A phenylalanine in a histidine-glycine-phenylalanine-phenylalanine loop is the landmark of this site on a bacteriophage protein from Mycolicibacterium. Beside the loop runs a leucine-rich helix that leads into an acidic stretch, and a helical minibinder of 63 residues lies across these features. The structures and binding effects described here are all inferred by computation, and none has been observed experimentally.

Target sequence: MSDIVTRARELLAGITPGPWIAEYSGEQGNCVIPADAQSTREAVCVTRLYHQQADAEFIAAAPQLVADLADRIESAESLLRALVDADDCWFDHNGDCQAHGFFDGPCAHEQAKQFLGMKEADRG

Starting binder sequence: NSEEEMRKFFKAEPLLGARYARRLGRIFKEIAKKQGINSKEAIEVRRIYQAAVKIVLEIIRNL

Structure prediction before any mutation:
């Protein structure tokens, strides 16, 4: 599993259980609260800047968006791991992958392995 | 046609589709090794293999 998915899961596990919603009150302004909260006094946060309403809406949506994106990355990686084989690419002097038969463009295996390998090894 | 049948199957069973595409790649390599990468059979299998890979990648893009 990629580092970004692992980090997303760890962060999601520690937050106030969702779903969250953006709510406004005259007392507090733009708040992010759990959907089952009884008042804006139960706010996870209050946004205060010029874009405070949009900021609150984004923050309220973020837990589910991050979970959904992590799920999609996991599914994509699972399919890519099932697709690639154990054989390394070997390119001729024209750059064509003779191992997998991808000519006239990049080898799908090289790109899939780079994606999978860069997610695990590359911290830059 | 056979590409459209692959697309229907892969959409229903993406993991099995990805494994099938990998198996086609293995078959291509075996034919290319025995008969040469430019043989008629190798070119035919390469075409089917590349179509299968492209379908898997399309499914991934649309997850």
């Amino acid at each position: 599993m990629s580092d970004i998915v692992t980090r997303a899961r760890e962060l999601l596990a520690g937050i106030t259980p969702g779903p969250w919603i953006a709510e406004y009150s005259g007392e507090q302004g733009n708040c992010v609260i759990p959907a089952d909260a009884q008042s804006t006094r139960e706010a996870v946060c209050v946004t205060r800047l010029y874009h405070q309403q949009a900021d609150a809406e984004f923050i309220a949506a973020a837990p589910q968006l991050v979970a959904d994106l992590a799920d999609r990355i996991e599914s994509a990686e699972s399919l890519l791991r099932a697709l690639v084989d154990a054989d390394d690419c070997w390119f001729d002097h024209n750059g064509d992958c003779q191992a997998h038969g991808f000519f006239d463009g990049p080898c799908a295996h090289e790109q899939a392995k780079q994606f999978l390998g860069m997610k695990e090894a590359d911290r830059g | 046609n056979s590409e459209e049948e692959m697309r229907k199957f892969f959409k229903a069973e993406p993991l099995l589709g990805a494994r099938y595409a990998r198996r086609l790649g293995r078959i291509f390599k075996e034919i290319a090794k025995k008969q040469g990468i430019n043989s008629k059979e190798a070119i035919e299998v390469r075409r089917i293999y590349q179509a299968a890979v492209k379908i898997v990648l399309e499914i991934i893009r649309n997850l």

In the starting model, the binder's second and third helices cover target Leu79 and Leu83. The third also meets the landmark, target Phe102, while binder Lys29 forms salt bridges with target Asp85 and Asp87. Each variant is made from, and compared with, the best design so far, called the parent sequence. All changes are in the binder.

Val56→Phe enlarges a third-helix residue that rests on target Leu83. The variant's predicted grip on the target is looser than before. The ring reaches both Leu79 and Leu83, but binder Leu15 loses Leu79, and binder Ala18 and Arg22 lose Leu83. The added bulk appears to displace the second helix from the surface it covers.

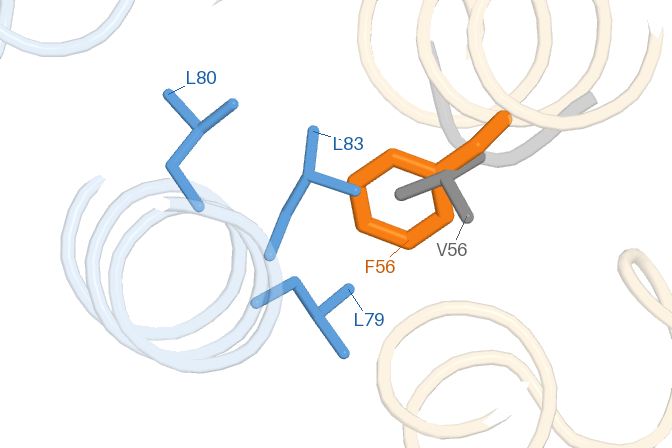
Val56→Phe beside target Leu79, Leu80 and Leu83, with the old side chain in gray, the new one in orange and the target's residues in blue. In every panel, a dashed line is a polar contact in that particular model; a bond that most other predictions lack is treated as absent in the text.

Arg22→His and Leu57→Phe come together. Arg22, in the second helix, lies against target Leu83 and Val84 and hydrogen-bonds to the Val84 backbone; Leu57, in the third, only grazes target Leu80, Leu83 and Ala108. Seemingly, the variant's computed affinity is higher than the parent's, and it becomes the parent sequence. His22 bonds to the backbones of Leu83 and Val84, while Phe57 settles against the residues that leucine scarcely reached. Better filling of this nonpolar patch is a plausible cause, although the pair cannot apportion the credit.

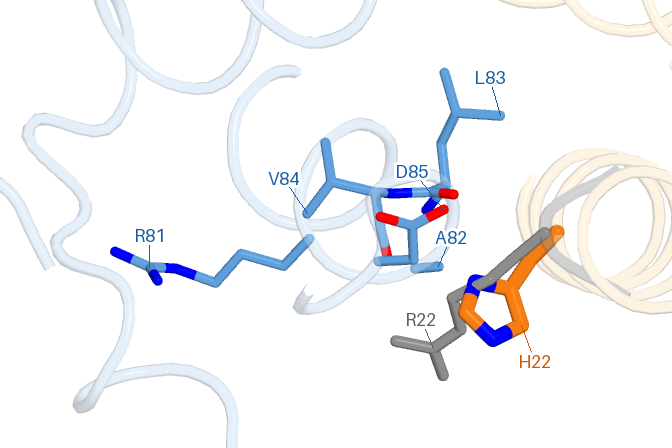
Arg22→His beside target Leu83, Val84 and Asp85.

Ala32→Lys lengthens a second-helix residue with no stable target contact. Relative to the parent sequence, it is predicted to bind about the same, and alanine stays. The lysine hydrogen-bonds to the backbones of target Gln98 and Ala99, a gain perhaps offset by the cost of restraining and dehydrating a flexible, charged side chain.

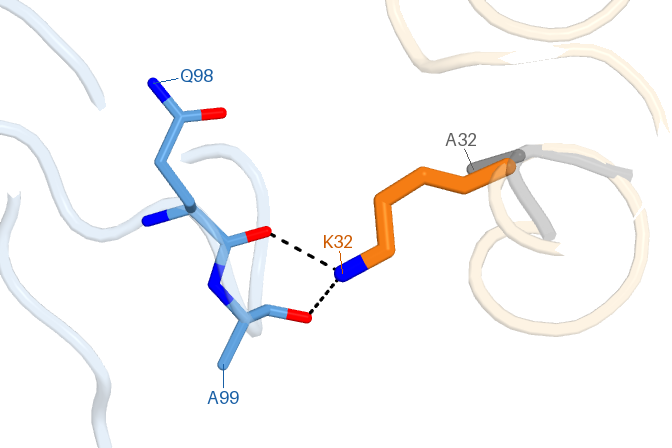
Ala32→Lys near target Gln98 and Ala99.

Arg46→His alters a third-helix residue that lies along target Gly101 and Phe103 and bonds to the Gly101 backbone. With this change, modelled binding goes down. Histidine keeps the hydrogen bond but no longer reaches Phe103, and binder Phe28 loses Gly101. Arginine's long side chain probably matters for covering this end of the loop.

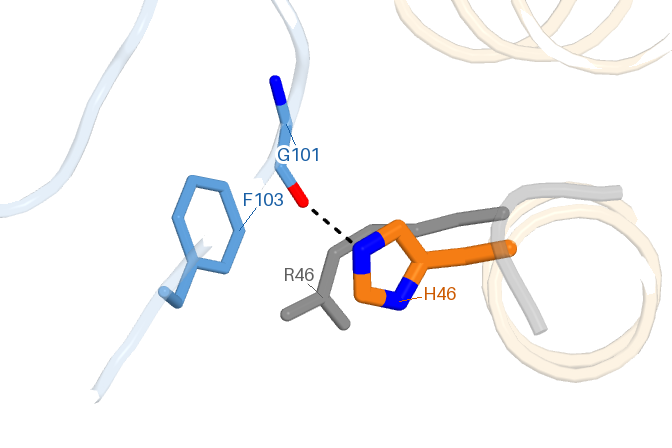
Arg46→His beside target Gly101 and Phe103.

Ile37→Asn and Leu63→Gln make the margins more polar. Ile37, in a binder loop, touches target Phe103; the terminal Leu63 rests on target Ser75 and Ala76 and bonds through its backbone to target Arg72. Following these changes, the complex shows essentially unchanged predicted binding, so neither is retained. Asn37 hydrogen-bonds to target Gln98, and Gln63 adds bonds to Ser75 and the Arg72 backbone. At these edges, polar contacts seem roughly to replace the nonpolar ones surrendered.

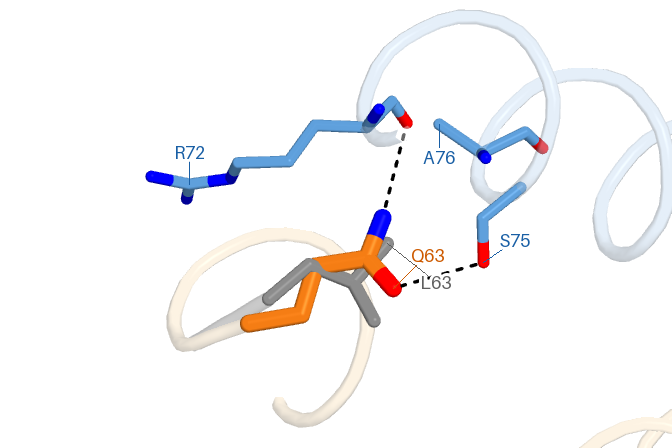
Leu63→Gln beside target Arg72, Ser75 and Ala76.

His22→Phe is combined with Phe57→Leu. The histidine bonds to the backbones of target Leu83 and Val84, and the phenylalanine sits on target Leu80, Leu83 and Ala108. The variant's modelled hold on the target is looser than before. Phe22 leans on Val84 and Asp85 without hydrogen bonding, and Leu57 again falls short of its patch. Either loss could be responsible.

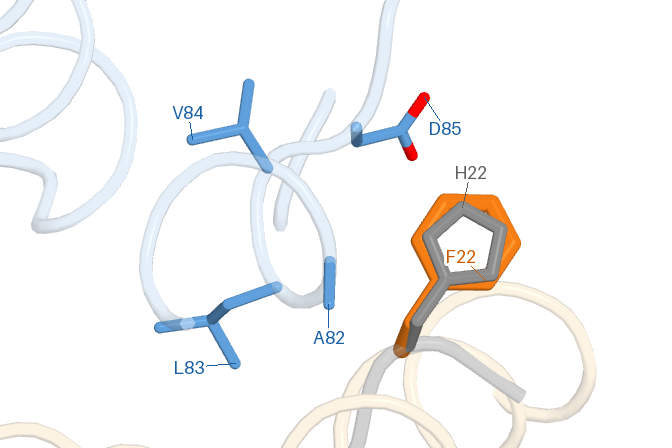
His22→Phe beside target Leu83, Val84 and Asp85.

Arg19→Trp and His22→Trp place large rings on the second helix, where Arg19 only brushes target Ala82 and His22 bonds to the target backbone at Leu83 and Val84. The computed affinity seems the same as the parent's, and the parent stands. Trp19 remains nearly out of contact, while Trp22 rests on Leu83 without the backbone bonds. Those bonds thus appear replaceable, which points tentatively to position 57 as the source of the preceding variant's decline.

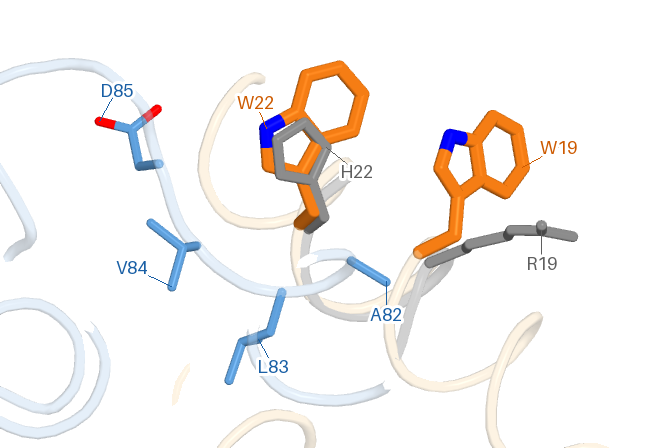
Arg19→Trp and His22→Trp near target Ala82, Leu83, Val84 and Asp85.

Val53→Glu introduces a charge where the third helix touches target Leu83 and Phe102. Relative to the parent sequence, it probably binds about the same in the model, and valine is kept. Glutamate gives up Leu83, retains Phe102 and hydrogen-bonds to target His109, while several neighboring contacts shift. Finding a polar partner may be what makes the charge tolerable.

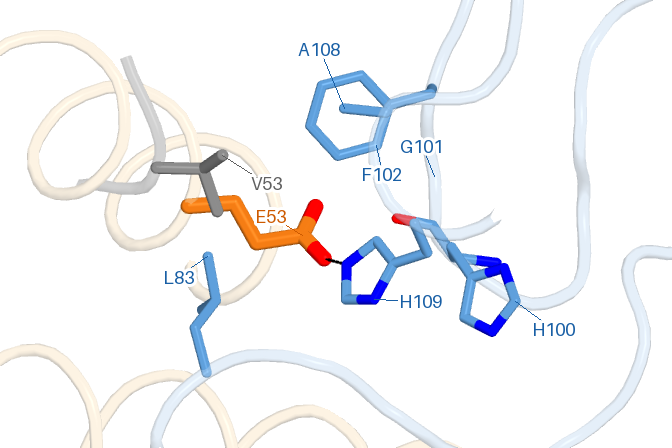
Val53→Glu among target Leu83, Phe102 and His109.

Phe28→Tyr adds a hydroxyl to a second-helix ring lying on target His100 and Gly101. Predicted binding stays put, and the change is not adopted. Tyrosine keeps Gly101, loses His100 and gains no hydrogen bond, so the hydroxyl seems to offer little.

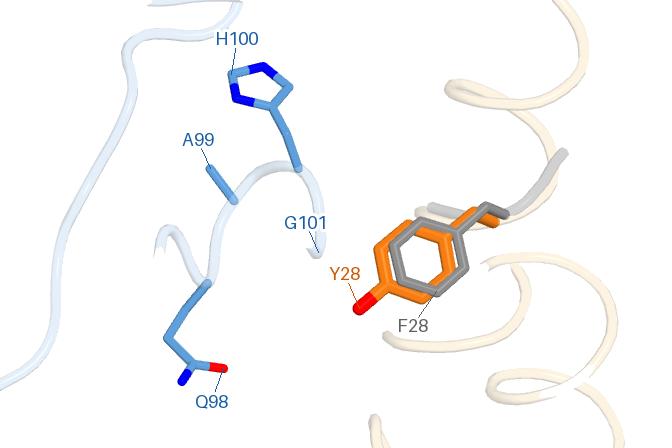
Phe28→Tyr beside target His100 and Gly101.

Phe57→Arg replaces the ring that covers target Leu80, Leu83 and Ala108. Following this change, the complex shows impaired binding in the prediction. Arginine leaves that patch and hydrogen-bonds to target Gln111. Since nothing else is altered, the result supports the value of a large nonpolar side chain here, for which a peripheral hydrogen bond is apparently a poor substitute.

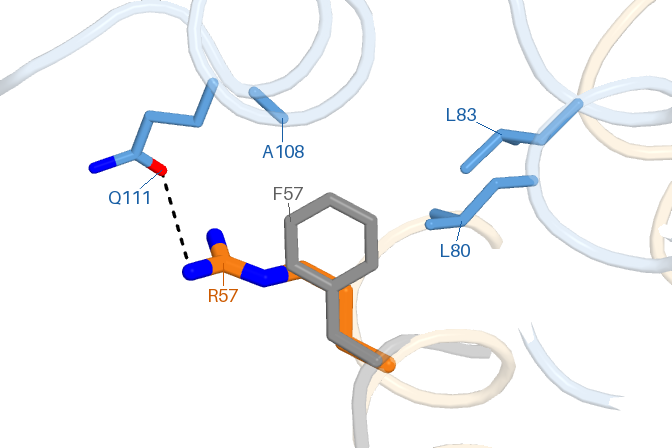
Phe57→Arg among target Leu80, Leu83, Ala108 and Gln111.

Tyr49→His shrinks a third-helix ring that, in the current parent, touches only target Phe102. The variant's predicted grip is tighter than before, and it becomes the parent sequence. Histidine keeps Phe102 and hydrogen-bonds to target His109, and binder Ala18 regains contact with target Leu83. Tyrosine makes a bond to His109 in the starting model but not in the parent, so the smaller ring may simply be better placed to combine packing with hydrogen bonding.

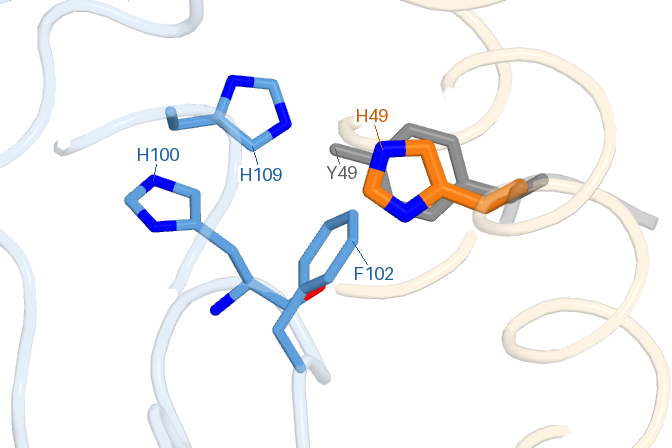
Tyr49→His beside target His100, Phe102 and His109.

Ala32→Lys is applied to this new parent, again at a position without a lasting target contact. Seemingly, the computed affinity is the same, and alanine remains. The bonds to the backbones of target Gln98 and Ala99 reappear, while binder Ile37 loses Gln98. On both backgrounds, these extra bonds at the rim bring no evident advantage.

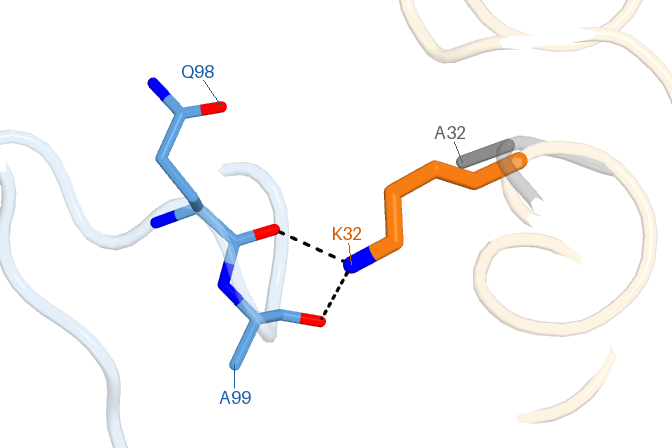
Ala32→Lys near target Gln98 and Ala99.

Ala18→Leu is paired with Ile37→His. Ala18, in the second helix, nestles against target Leu79, Ala82 and Leu83, and Ile37 touches target Gln98 and Phe103. Relative to the parent sequence, the pair is predicted to bind far worse. No reliable bound arrangement emerges, so new contacts cannot be assigned. Leucine may be too large for the space alanine occupies, but a contribution from His37 cannot be excluded.

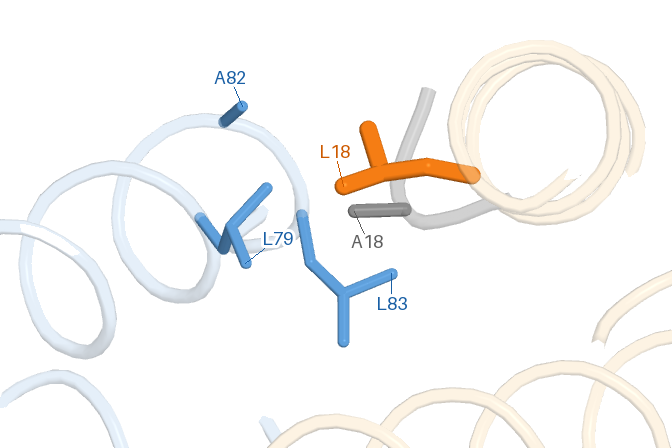
Ala18→Leu beside target Leu79, Ala82 and Leu83.

Phe28→Tyr returns on the His49 background, where the phenylalanine still lies on target His100 and Gly101. Modelled binding holds steady, and phenylalanine is retained. Tyrosine now preserves both contacts, though binder Ile37 loses target Gln98. The shared aromatic ring presumably does the work.

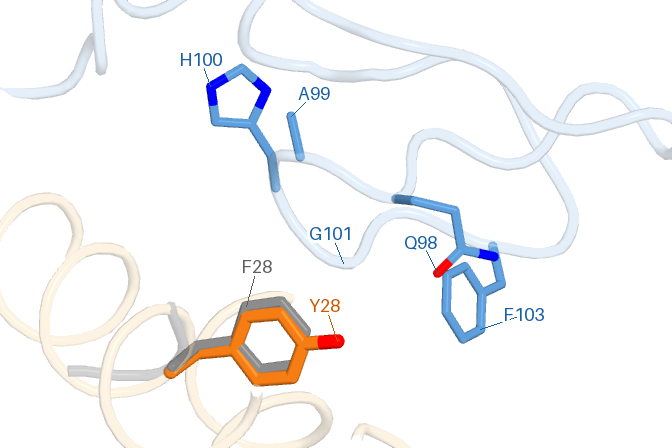
Phe28→Tyr beside target His100 and Gly101.

Ala21→Gly removes a second-helix methyl group that only skims target Leu83. Following the change, the complex shows unchanged predicted binding, and the parent stands. Glycine is just as marginal a contact, while binder Val56 picks up Leu83. The methyl appears to contribute little to the interface.

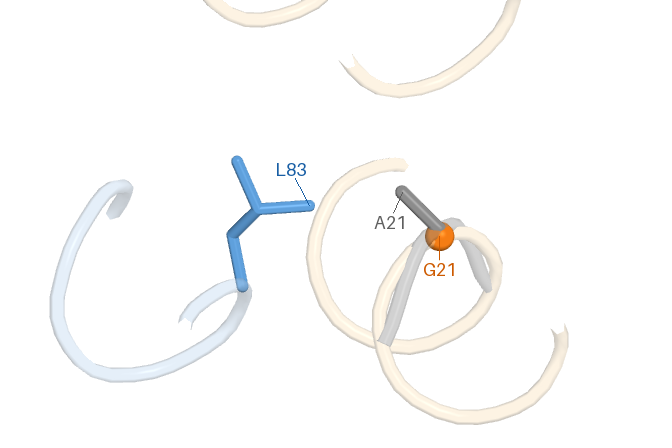
Ala21→Gly near target Leu83.

His22→Lys and Gln50→Lys add positive charge. His22 bonds to the backbones of target Leu83 and Val84; Gln50, in the third helix, rests on target Phe102 and bonds to the Gly101 backbone. The variant's computed grip is no tighter or looser than before, and neither change is kept. Lys22 touches Leu83 and Val84 and retains the Val84 bond, while Lys50 stays on Phe102 and bonds to the Phe103 backbone instead. Neither forms a salt bridge, and both seem to perform much the same roles as their predecessors.

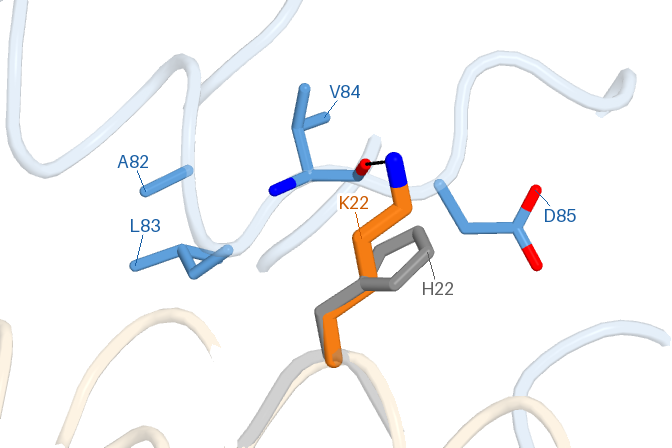
His22→Lys beside target Leu83, Val84 and Asp85.

Ala18→Arg accompanies Phe28→Leu. The alanine sits against target Leu79, Ala82 and Leu83, and the phenylalanine covers target His100 and Gly101. The predicted affinity is far lower than the parent's, and the model cannot place the binder with confidence. A long, charged side chain would plausibly fit poorly in the alanine's close, nonpolar surroundings. Both variants that enlarge position 18 fare badly, although each carries another change, and losing the ring at position 28 may also matter here.

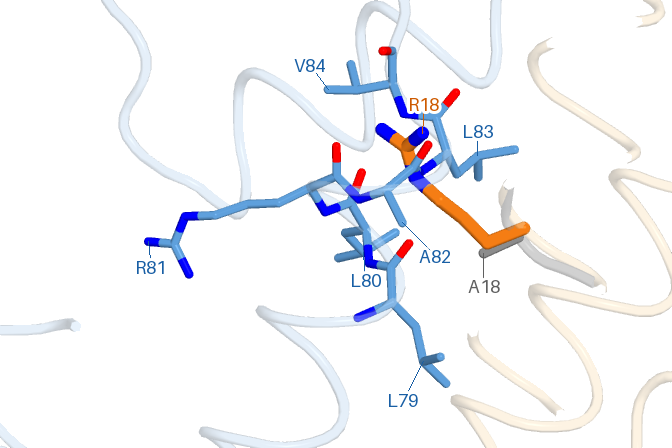
Ala18→Arg laid onto the parent's pose, beside target Leu79, Ala82 and Leu83.

Ile37→Tyr and Arg46→Tyr alter the residues flanking target Phe103, of which Ile37 also touches target Gln98 and Arg46 touches target Gly101. Relative to the parent sequence, the pair is expected to bind far worse. Tyr37 loses Phe103 and only grazes target Trp90 and Gln98. Tyr46 keeps Gly101 and Phe103 and bonds to the Gly101 backbone, but binder His49 loses its bond to target His109. The rings may disturb the fit along the loop, though the contacts do not fully explain so large a decline.

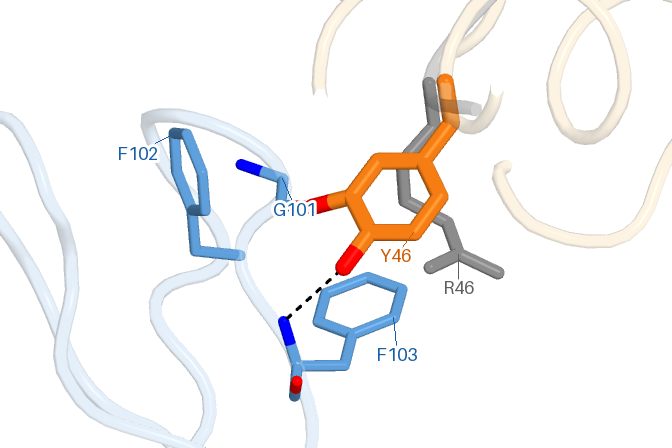
Arg46→Tyr beside target Gly101, Phe102 and Phe103.

The best design overall carries Arg22→His, Tyr49→His and Leu57→Phe. It is predicted to bind far better than the starting design, with a confidently modelled interface.

Final binder sequence: NSEEEMRKFFKAEPLLGARYAHRLGRIFKEIAKKQGINSKEAIEVRRIHQAAVKIVFEIIRNL

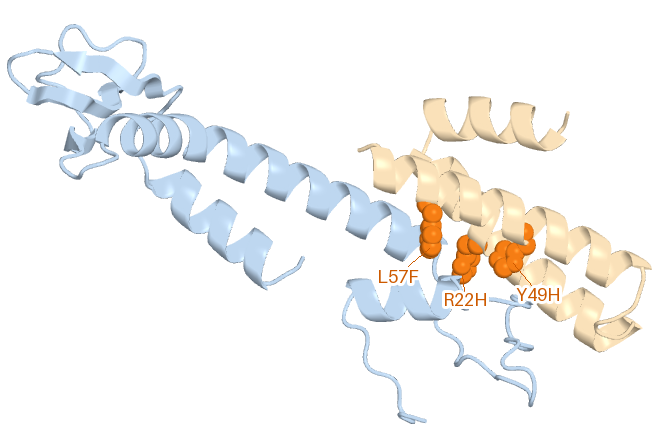
The whole final complex, with the target in pale blue, the binder in pale orange and the side chains that differ from the start as orange spheres.

The predictions favor a binder that covers the target's leucine-rich helix with side chains of carefully matched size. Binder position 57 calls for a large nonpolar ring over target Leu80, Leu83 and Ala108, whereas position 56 does better with valine than with phenylalanine, and position 18 is probably best left as alanine. Binder Pro14, Leu15 and Ile60 complete the cover of target Leu79, and binder Arg26 and Lys29 pair with target Asp85 and Asp87, although none of these is varied.

Along the target loop, the models favor histidine at binder position 49, touching Phe102 and bonding to His109, and the long arginine at 46, reaching Phe103. Either phenylalanine or tyrosine serves at 28. Positions 21, 22, 32, 50, 53 and 63 accept some alternatives with little predicted effect, and added hydrogen bonds at the rim bring no clear gain. The changes to avoid are bulk at 56 and probably 18, a charge at 57, histidine at 46 and, less certainly, rings at 37, which appear only in paired changes.